Nanobody variants against a DUF433 domain-containing protein

The starting design is a nanobody that lies against a mostly helical face of its target, a DUF433 domain-containing protein from Chloroflexota, using framework residues as well as CDR2 and CDR3. Every structure and every change in binding described here is a prediction, and none has been measured.

Target sequence: MPDSPVDVQTIARRLSSLEEQIQELQDLLFSQISPSSPETETEHPYVTRVETILRGEPIVKGTRTPVRAVAEHWKFGDAPEEIARKLPHLQLKQIFDALSYYDDHREEIEHYITQNRVPVDD

Starting design: QWQLVESGGGLVQAGGSLRLSCTASGFTSPIDAMGWYRQTAGNEREWVAFIFDDGITYYADSVKGRFTISRDNAKNTVYLQMNSLKPEDTAVYYCAALLVDSNVNLHWGQGTPVTVSS

Predicted starting complex, target first:
């Protein structure tokens, strides 16, 4: 039985690096051919959707940060002001609004959290 | 020198009500938001409610439907109406203020103790 000379961790790290490079090229290509995409507002003033950002996932308006990222910090035990320190591109009001969206749309955001869990081979 | 002065704390039986107030003075920048945190012994402060200068409010899940935050901009005062109080609401309640040019640096009052007895 052949043992693999290349361990699974090394392969997983290379795959993650390639995925990041692919994402960077896709972002670059998109910026060249479409400077902006239609924004779909929500009932929350700082939460919106843009089809070309995370396939229309709810994001913090004016950023590429999904509501699920804010919600994951909150679920981990970070207070809103601690989240603001860890995500310094977000204002505290944006963080509160994202958490309010999560509270109103828990099933949706939990689905995105689960759907975006990366299978870890490292 | 800036100040945040809380009042309205005290002892109340479960099911009762209290109204906290906090008046801001002496700040050199406009206040973007005011709100309340609370802290029990041995624990980190936790947020309770926040109100922004445009009137938008946010509440922690544990107090929704029981607590109401409001603001009198003419007096630079925020109020927390606390109804249906539970022993779990026992804490020191701190007023917090966020200045327009500050993203993360909350300014804190001295705290007002609230005790809810069974």
């Amino acid at each position: 039985m052949p043992d693999s000379p290349v361990d699974v961790q090394t392969i997983a790290r290379r795959l993650s690096s390639l995925e990041e490079q692919i994402q960077e090229l896709q972002d670059l290509l998109f910026s060249q051919i479409s400077p902006s995409s239609p924004e779909t507002e929500t009932e929350h003033p700082y939460v919106t959707r843009v089809e070309t950002i995370l396939r229309g996932e709810p994001i913090v308006k004016g950023t590429r940060t999904p509501v699920r990222a804010v919600a994951e910090h909150w679920k981990f035990g970070d207070a809103p002001e601690e989240i603001a320190r860890k995500l310094p591109h977000l204002q505290l009001k944006q963080i509160f609004d994202a958490l309010s969206y999560y509270d109103d749309h828990r099933e949706e955001i939990e689905h995105y959290i689960t759907q975006n869990r990366v299978p870890v081979d490292d | 020198q800036w100040q945040l002065v809380e009042s309205g704390g005290g002892l109340v039986q479960a099911g009762g009500s209290l109204r906290l107030s906090c008046t801001a003075s002496g700040f050199t920048s406009p206040i973007d938001a005011m709100g309340w945190y609370r802290q029990t012994a041995g624990n980190e402060r936790e947020w309770v409610a926040f109100i922004f200068d445009d009137g938008i409010t946010y509440y922690a899940d544990s107090v929704k439907g029981r607590f109401t935050i409001s603001r009198d901009n003419a007096k630079n005062t925020v109020y927390l109406q606390m109804n249906s109080l539970k022993p779990e609401d026992t804490a020191v309640y701190y007023c917090a203020a966020l200045l327009v040019d500050s993203n993360v640096n909350l300014h804190w009052g001295q705290g007002t103790p609230v005790t809810v007895s069974s």

Positions are counted sequentially along each chain, without an antibody numbering scheme. The binder's W47, F50, F52 and Y58 gather around target F96, while its Y37 and L106 meet target E81. In CDR3, L98, N103 and V104 reach the stretch of the target from A84 to L92. The framework adds salt bridges from D61 to target R106 and from K64 to target D103. Each round alters the best binder so far, called the reference, and is compared with it.

Round 1 changes D to E at position 32 and N to D at position 103. D32 in CDR1 has no lasting contact, whereas N103 rests on target Q91 and hydrogen-bonds to the backbone of target L90 and L92. Predicted binding is essentially unchanged, so the start remains the reference. Neither new residue holds on to the target, which suggests that the asparagine's hydrogen bonds contribute little overall.

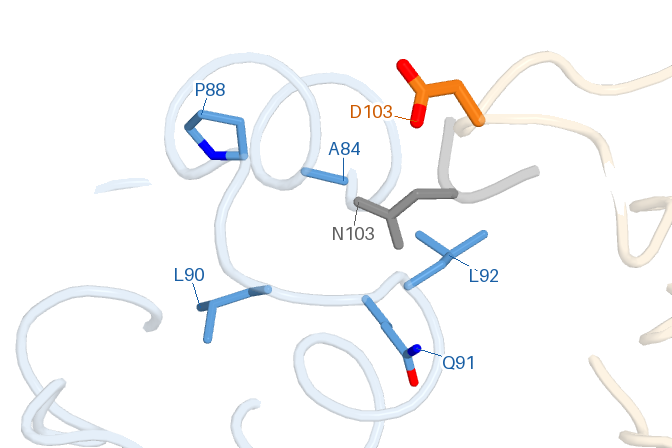
N to D at position 103, with the old side chain in gray, the new one in orange, and target A84, P88, L90, Q91 and L92 in blue. Only one of the repeated predictions is pictured each time, with dashes for its possible hydrogen bonds; a bond that most other predictions lack is treated as absent in the text.

Round 2 substitutes V to G at position 104, where the valine lies against target A84 and R85. This is predicted to improve binding and becomes the reference. The glycine backbone hydrogen-bonds to target R85. Removing a branched side chain probably lets CDR3 approach the helix more closely or adopt a shape that valine disfavors.

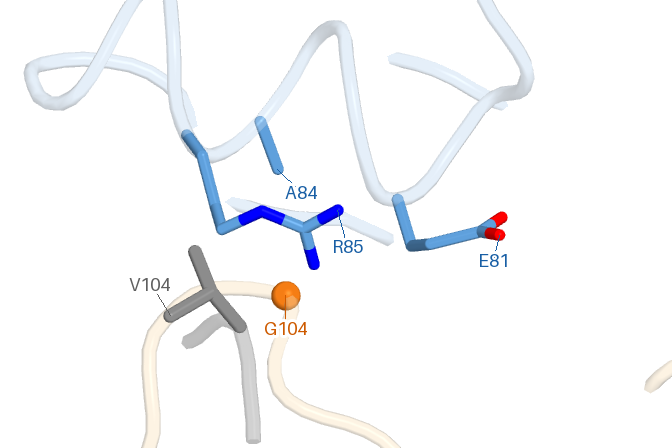
V to G at position 104, beside target E81, A84 and R85.

Round 3 combines A to G at position 33 in CDR1 with D to G at position 101 in CDR3. Neither original residue stays in contact with the target. The modelled interaction gets stronger, and both substitutions are kept. The glycines make no lasting contact either, although binder K64 gains a salt bridge to target D104. Freer loops or the loss of a negative charge might help, but the contacts do not settle the cause.

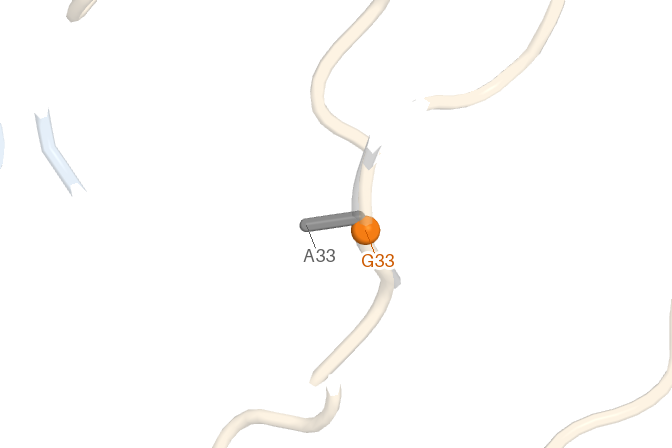
A to G at position 33, with no target residue near enough to draw.

Round 4 tries Y to E at position 58 and G to M at position 104. Y58 covers target F96, D97 and S100 and hydrogen-bonds to D97, while G104 has its backbone bond to target R85. The predicted effect is strongly negative, and the reference stands. The variant has no reliable placement on the target. Glutamate would trade aromatic packing for a like charge beside target D97, and methionine may crowd the loop, so either could be responsible.

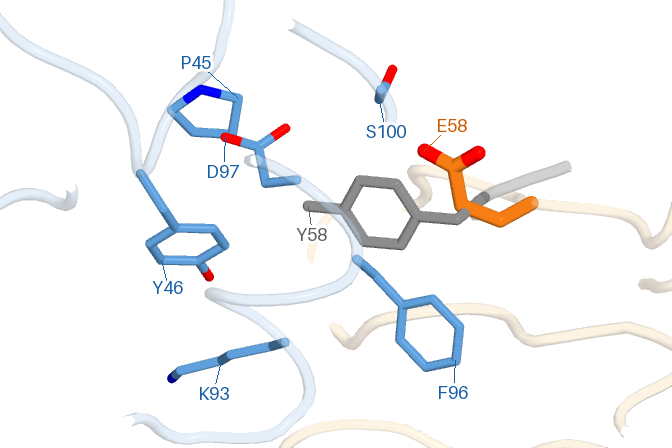
Y to E at position 58, among target residues including Y46, F96, D97 and S100.

Round 5 changes L to N at position 98, which sits against target L92. The variant performs about as well as the reference in silico and is not adopted. Asparagine still meets that leucine, and binder F50 joins it there. Binder D53 gains a salt bridge to target K93 and binder D54 a hydrogen bond to target Y46, while the bridge to target D104 disappears. A polar residue of similar size seems tolerable, perhaps helped by these shifts.

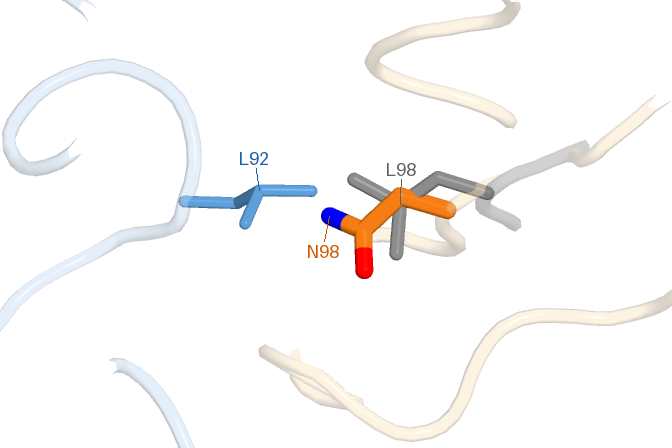
L to N at position 98, next to target L92.

Round 6 alters CDR2 with F to V at position 52 and D to M at position 54. In the reference, F52 lies across target L92, K93 and F96, and D54 grazes target Y46 and K93. The pair is predicted to impair binding and is dropped. Valine only brushes target K93, and methionine finds no stable partner. Lost ring packing is a likely cause, though removing an acid near the lysine may contribute.

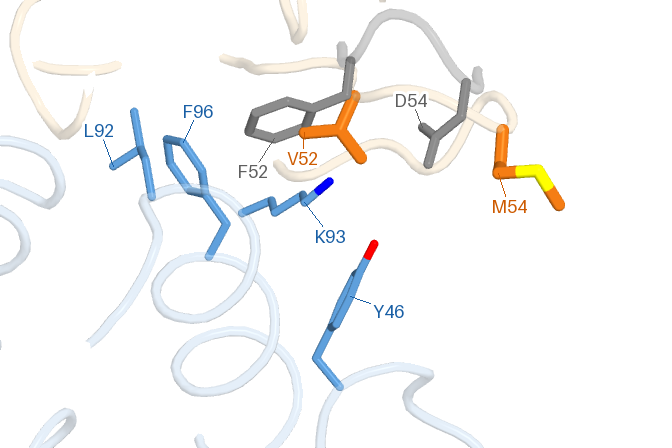
F to V at position 52 and D to M at position 54, with target Y46, L92, K93 and F96.

In round 7, F to D at position 52 replaces the same ring, and G to Q at position 104 adds a side chain where the backbone bonds to target R85. The modelled interaction gets much weaker, so neither is kept. No dependable bound structure emerges. Aspartate could in principle pair with target K93, but it is a poor match for the neighboring leucine and phenylalanine, and glutamine may obstruct the approach of CDR3.

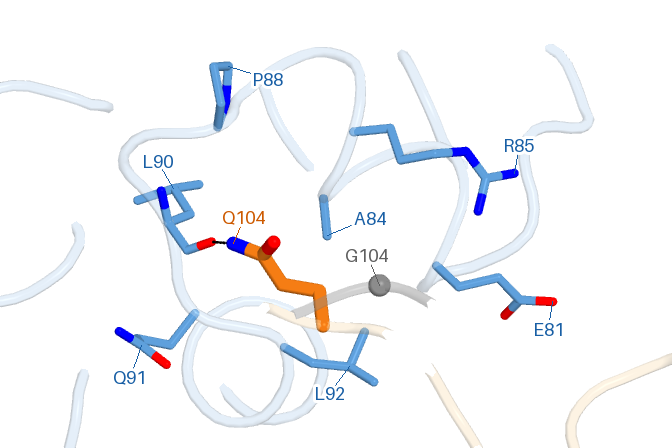
G to Q at position 104, near target residues including E81, A84 and R85.

Round 8 introduces D to Y at position 54, in light contact with target Y46 and K93, and L to Y at position 98, against target L92. This variant underperforms by a wide margin in silico and is set aside. Y54 makes no persistent contact, but Y98 still meets target L92, as binder F50 now does, and binder D32 gains a salt bridge to target K93. These contacts do not explain the loss, though the added bulk may be hard to accommodate.

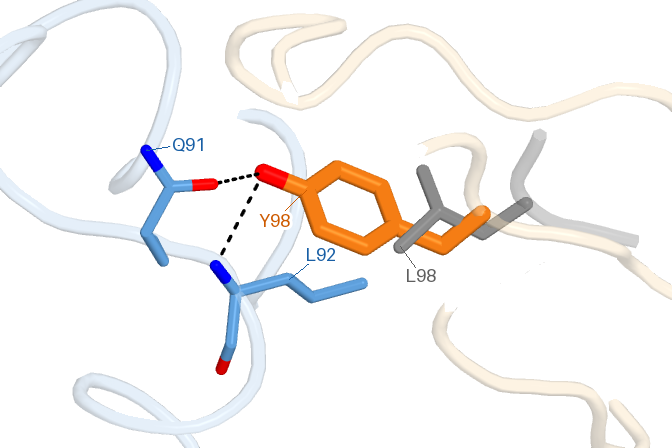
L to Y at position 98, beside target Q91 and L92.

Round 9 makes one substitution, L to D at position 106, where leucine leans on target E81. It is predicted to diminish binding sharply, and leucine stays. The variant cannot be positioned with any certainty. The likely reason is that aspartate removes nonpolar cover from the glutamate's side chain and brings a repelling charge next to it.

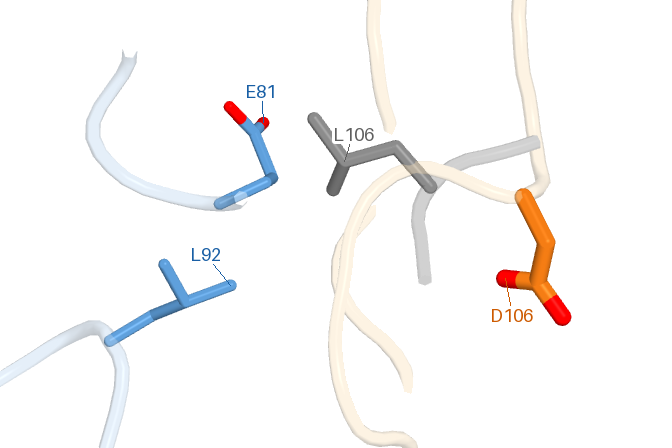
L to D at position 106, with target E81 and L92.

Round 10 pairs P to S at position 30 in CDR1 with V to K at position 100 in CDR3, both sites without a regular target partner. The predicted effect is positive, and the variant becomes the reference. Neither new residue engages the target steadily, and binder K64 loses its bridge to target D104, so the contacts leave the gain unexplained. Added positive charge may suit this acidic target, or serine may relax CDR1.

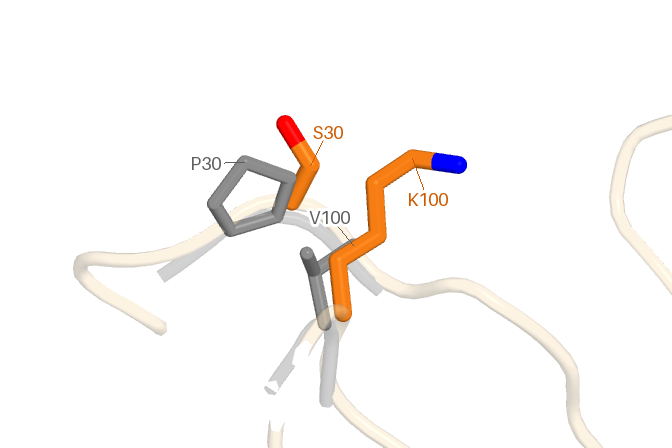
P to S at position 30 and V to K at position 100, with no target residue within drawing range.

Round 11 tests F to W at position 52 and N to V at position 103. F52 now rests on target K93 and F96, and N103 only skims target A84, P88, L90 and Q91. Together the substitutions are predicted to impair binding severely, and both are discarded. There is no trustworthy complex to inspect. Tryptophan may be too large for the aromatic cluster, or branched valine may distort the loop beside binder G104.

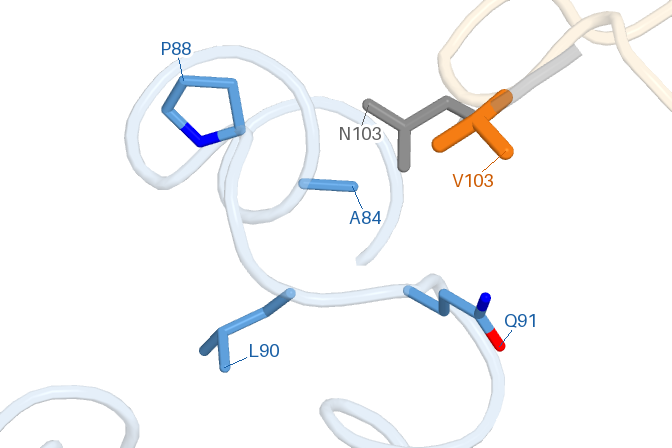
N to V at position 103, overlaid on the earlier design's pose near target A84, P88, L90 and Q91.

Round 12 changes N to Y at position 105, which makes glancing contact with target R85. The predicted effect is neutral, and the reference is retained. The tyrosine settles against that arginine, binder F52 reaches target L92, and binder E44 no longer sits near the like charge of target E82. Contacts that look favorable evidently need not add up to stronger predicted binding.

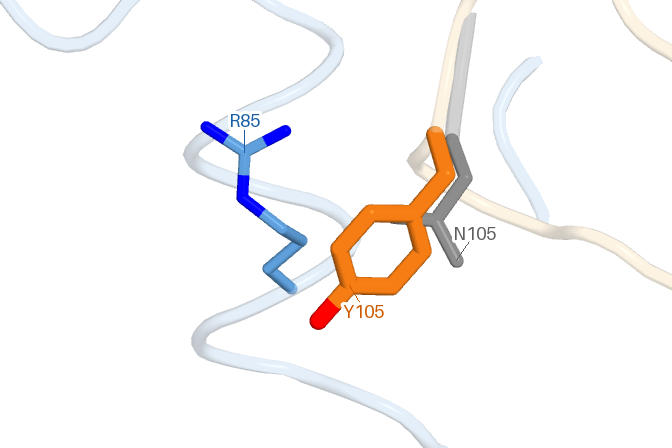
N to Y at position 105, next to target R85.

Round 13 takes Y to Q at position 58, replacing the ring on target F96, D97 and S100, and N to D at position 105, at the edge of target R85. The modelled interaction becomes far weaker, and the pair is rejected. No convincing placement results. Glutamine can form hydrogen bonds but lacks tyrosine's flat surface, which plausibly matters, although the added acid may share the blame.

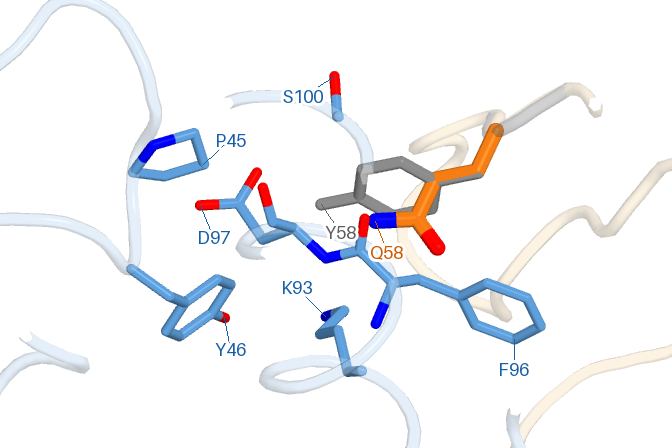
Y to Q at position 58, overlaid on the earlier design's pose near target Y46, F96, D97 and S100.

Round 14 joins Y to N at position 58, on that same patch, with L to Y at position 106, on target E81. The variant greatly underperforms in silico and goes no further. Its bound arrangement is uncertain. Asparagine is probably too short to span the patch, and tyrosine may be too bulky beside the glutamate, but the two effects cannot be separated.

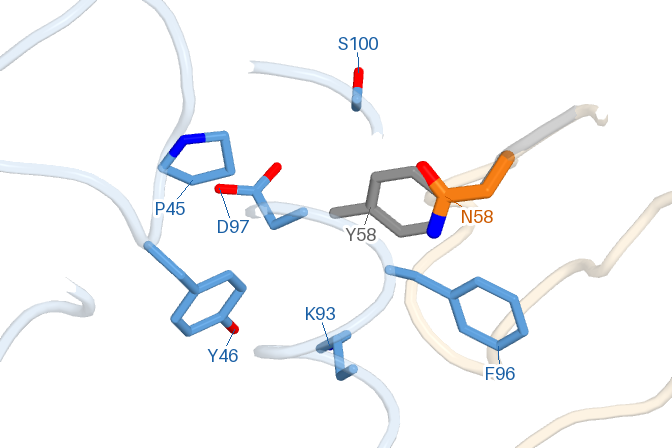
Y to N at position 58, superimposed on the earlier design's pose beside target Y46, F96, D97 and S100.

Round 15 makes G to A at position 33, which has no steady partner, and L to G at position 98, which touches target L92. This is predicted to diminish binding, so the reference holds. Neither new residue maintains a contact, although binder F52 picks up target L92 and binder E44 is no longer close to target E82. Since asparagine was tolerated at 98, the site may simply need a medium-sized side chain, but restoring alanine could also undo part of round 3.

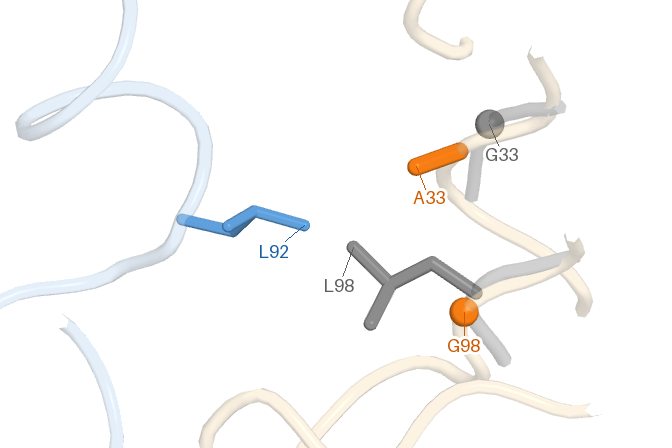
L to G at position 98 and G to A at position 33, shown with target L92.

Round 16 substitutes L to I at position 106, again at the contact with target E81. The predicted effect is negative, and leucine is kept. Isoleucine still lies against the glutamate, so the contact alone does not account for the difference. Branching closer to the backbone probably fits less well, implying that shape matters here along with hydrophobicity.

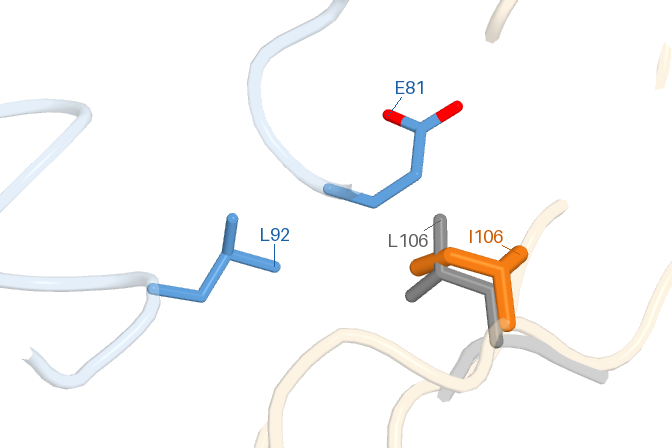
L to I at position 106, near target E81 and L92.

Round 17 changes D to E at position 54, which in the current reference forms a salt bridge with target K93. Modelled binding stays about level, and the substitution is not carried forward. Glutamate preserves the bridge, and binder F52 gains contact with target L92. The flexible lysine can apparently reach an acid of either length.

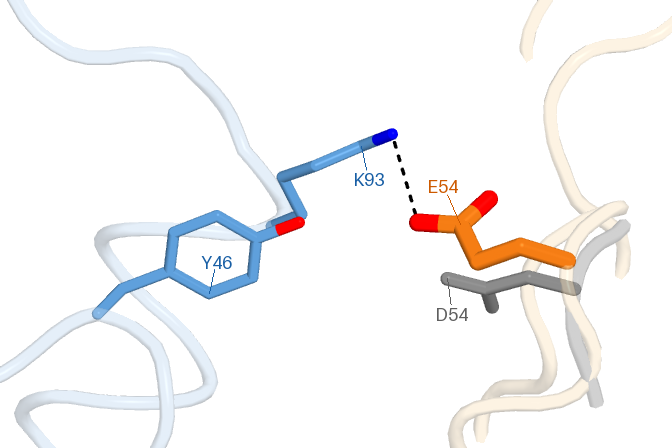
D to E at position 54, with target Y46 and K93.

The highest-ranked design is the one from round 10, which far outperforms the start in silico. It carries P to S at position 30, A to G at position 33, V to K at position 100, D to G at position 101 and V to G at position 104.

Final design: QWQLVESGGGLVQAGGSLRLSCTASGFTSSIDGMGWYRQTAGNEREWVAFIFDDGITYYADSVKGRFTISRDNAKNTVYLQMNSLKPEDTAVYYCAALLKGSNGNLHWGQGTPVTVSS

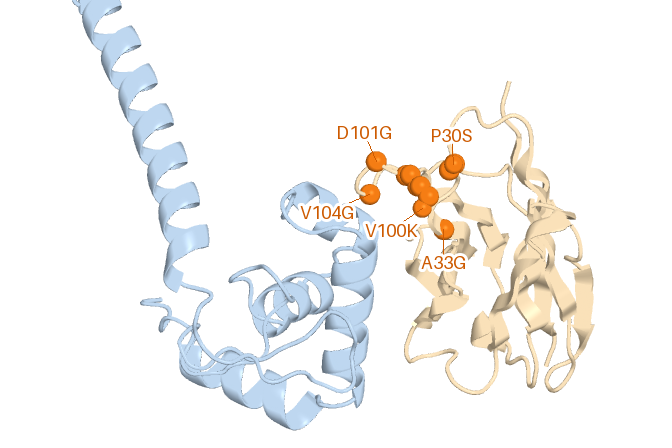
The whole final complex, with the target in pale blue, the binder in pale orange and the side chains that differ from the start as orange spheres.

The predictions favor a binder that surrounds target F96 with the aromatic side chains W47, F50, F52 and Y58, the tyrosine also hydrogen-bonding to target D97. Every variant that replaces F52 or Y58 loses predicted binding, although each has a second substitution. At target E81, the favored arrangement is a hydrogen bond from binder Y37 and packing from leucine at 106, where even isoleucine falls short. Binder Y37, W47 and F50, the framework salt bridges and the contact of binder I56 with target K93 are never varied, so their importance is inferred from structure alone.

Elsewhere on the binder, the predictions favor glycine at 104 for a backbone bond to target R85 and a medium-sized residue at 98 against target L92, and they accept either acid at 54 facing target K93. Binder G33 with G101, and S30 with K100, help as pairs without steady contacts of their own. The changes to avoid on this evidence are an acid facing target E81 and, less certainly, an acid facing target D97, loss of the rings at binder 52 and 58, long side chains at binder 104, and very large or absent side chains at binder 98.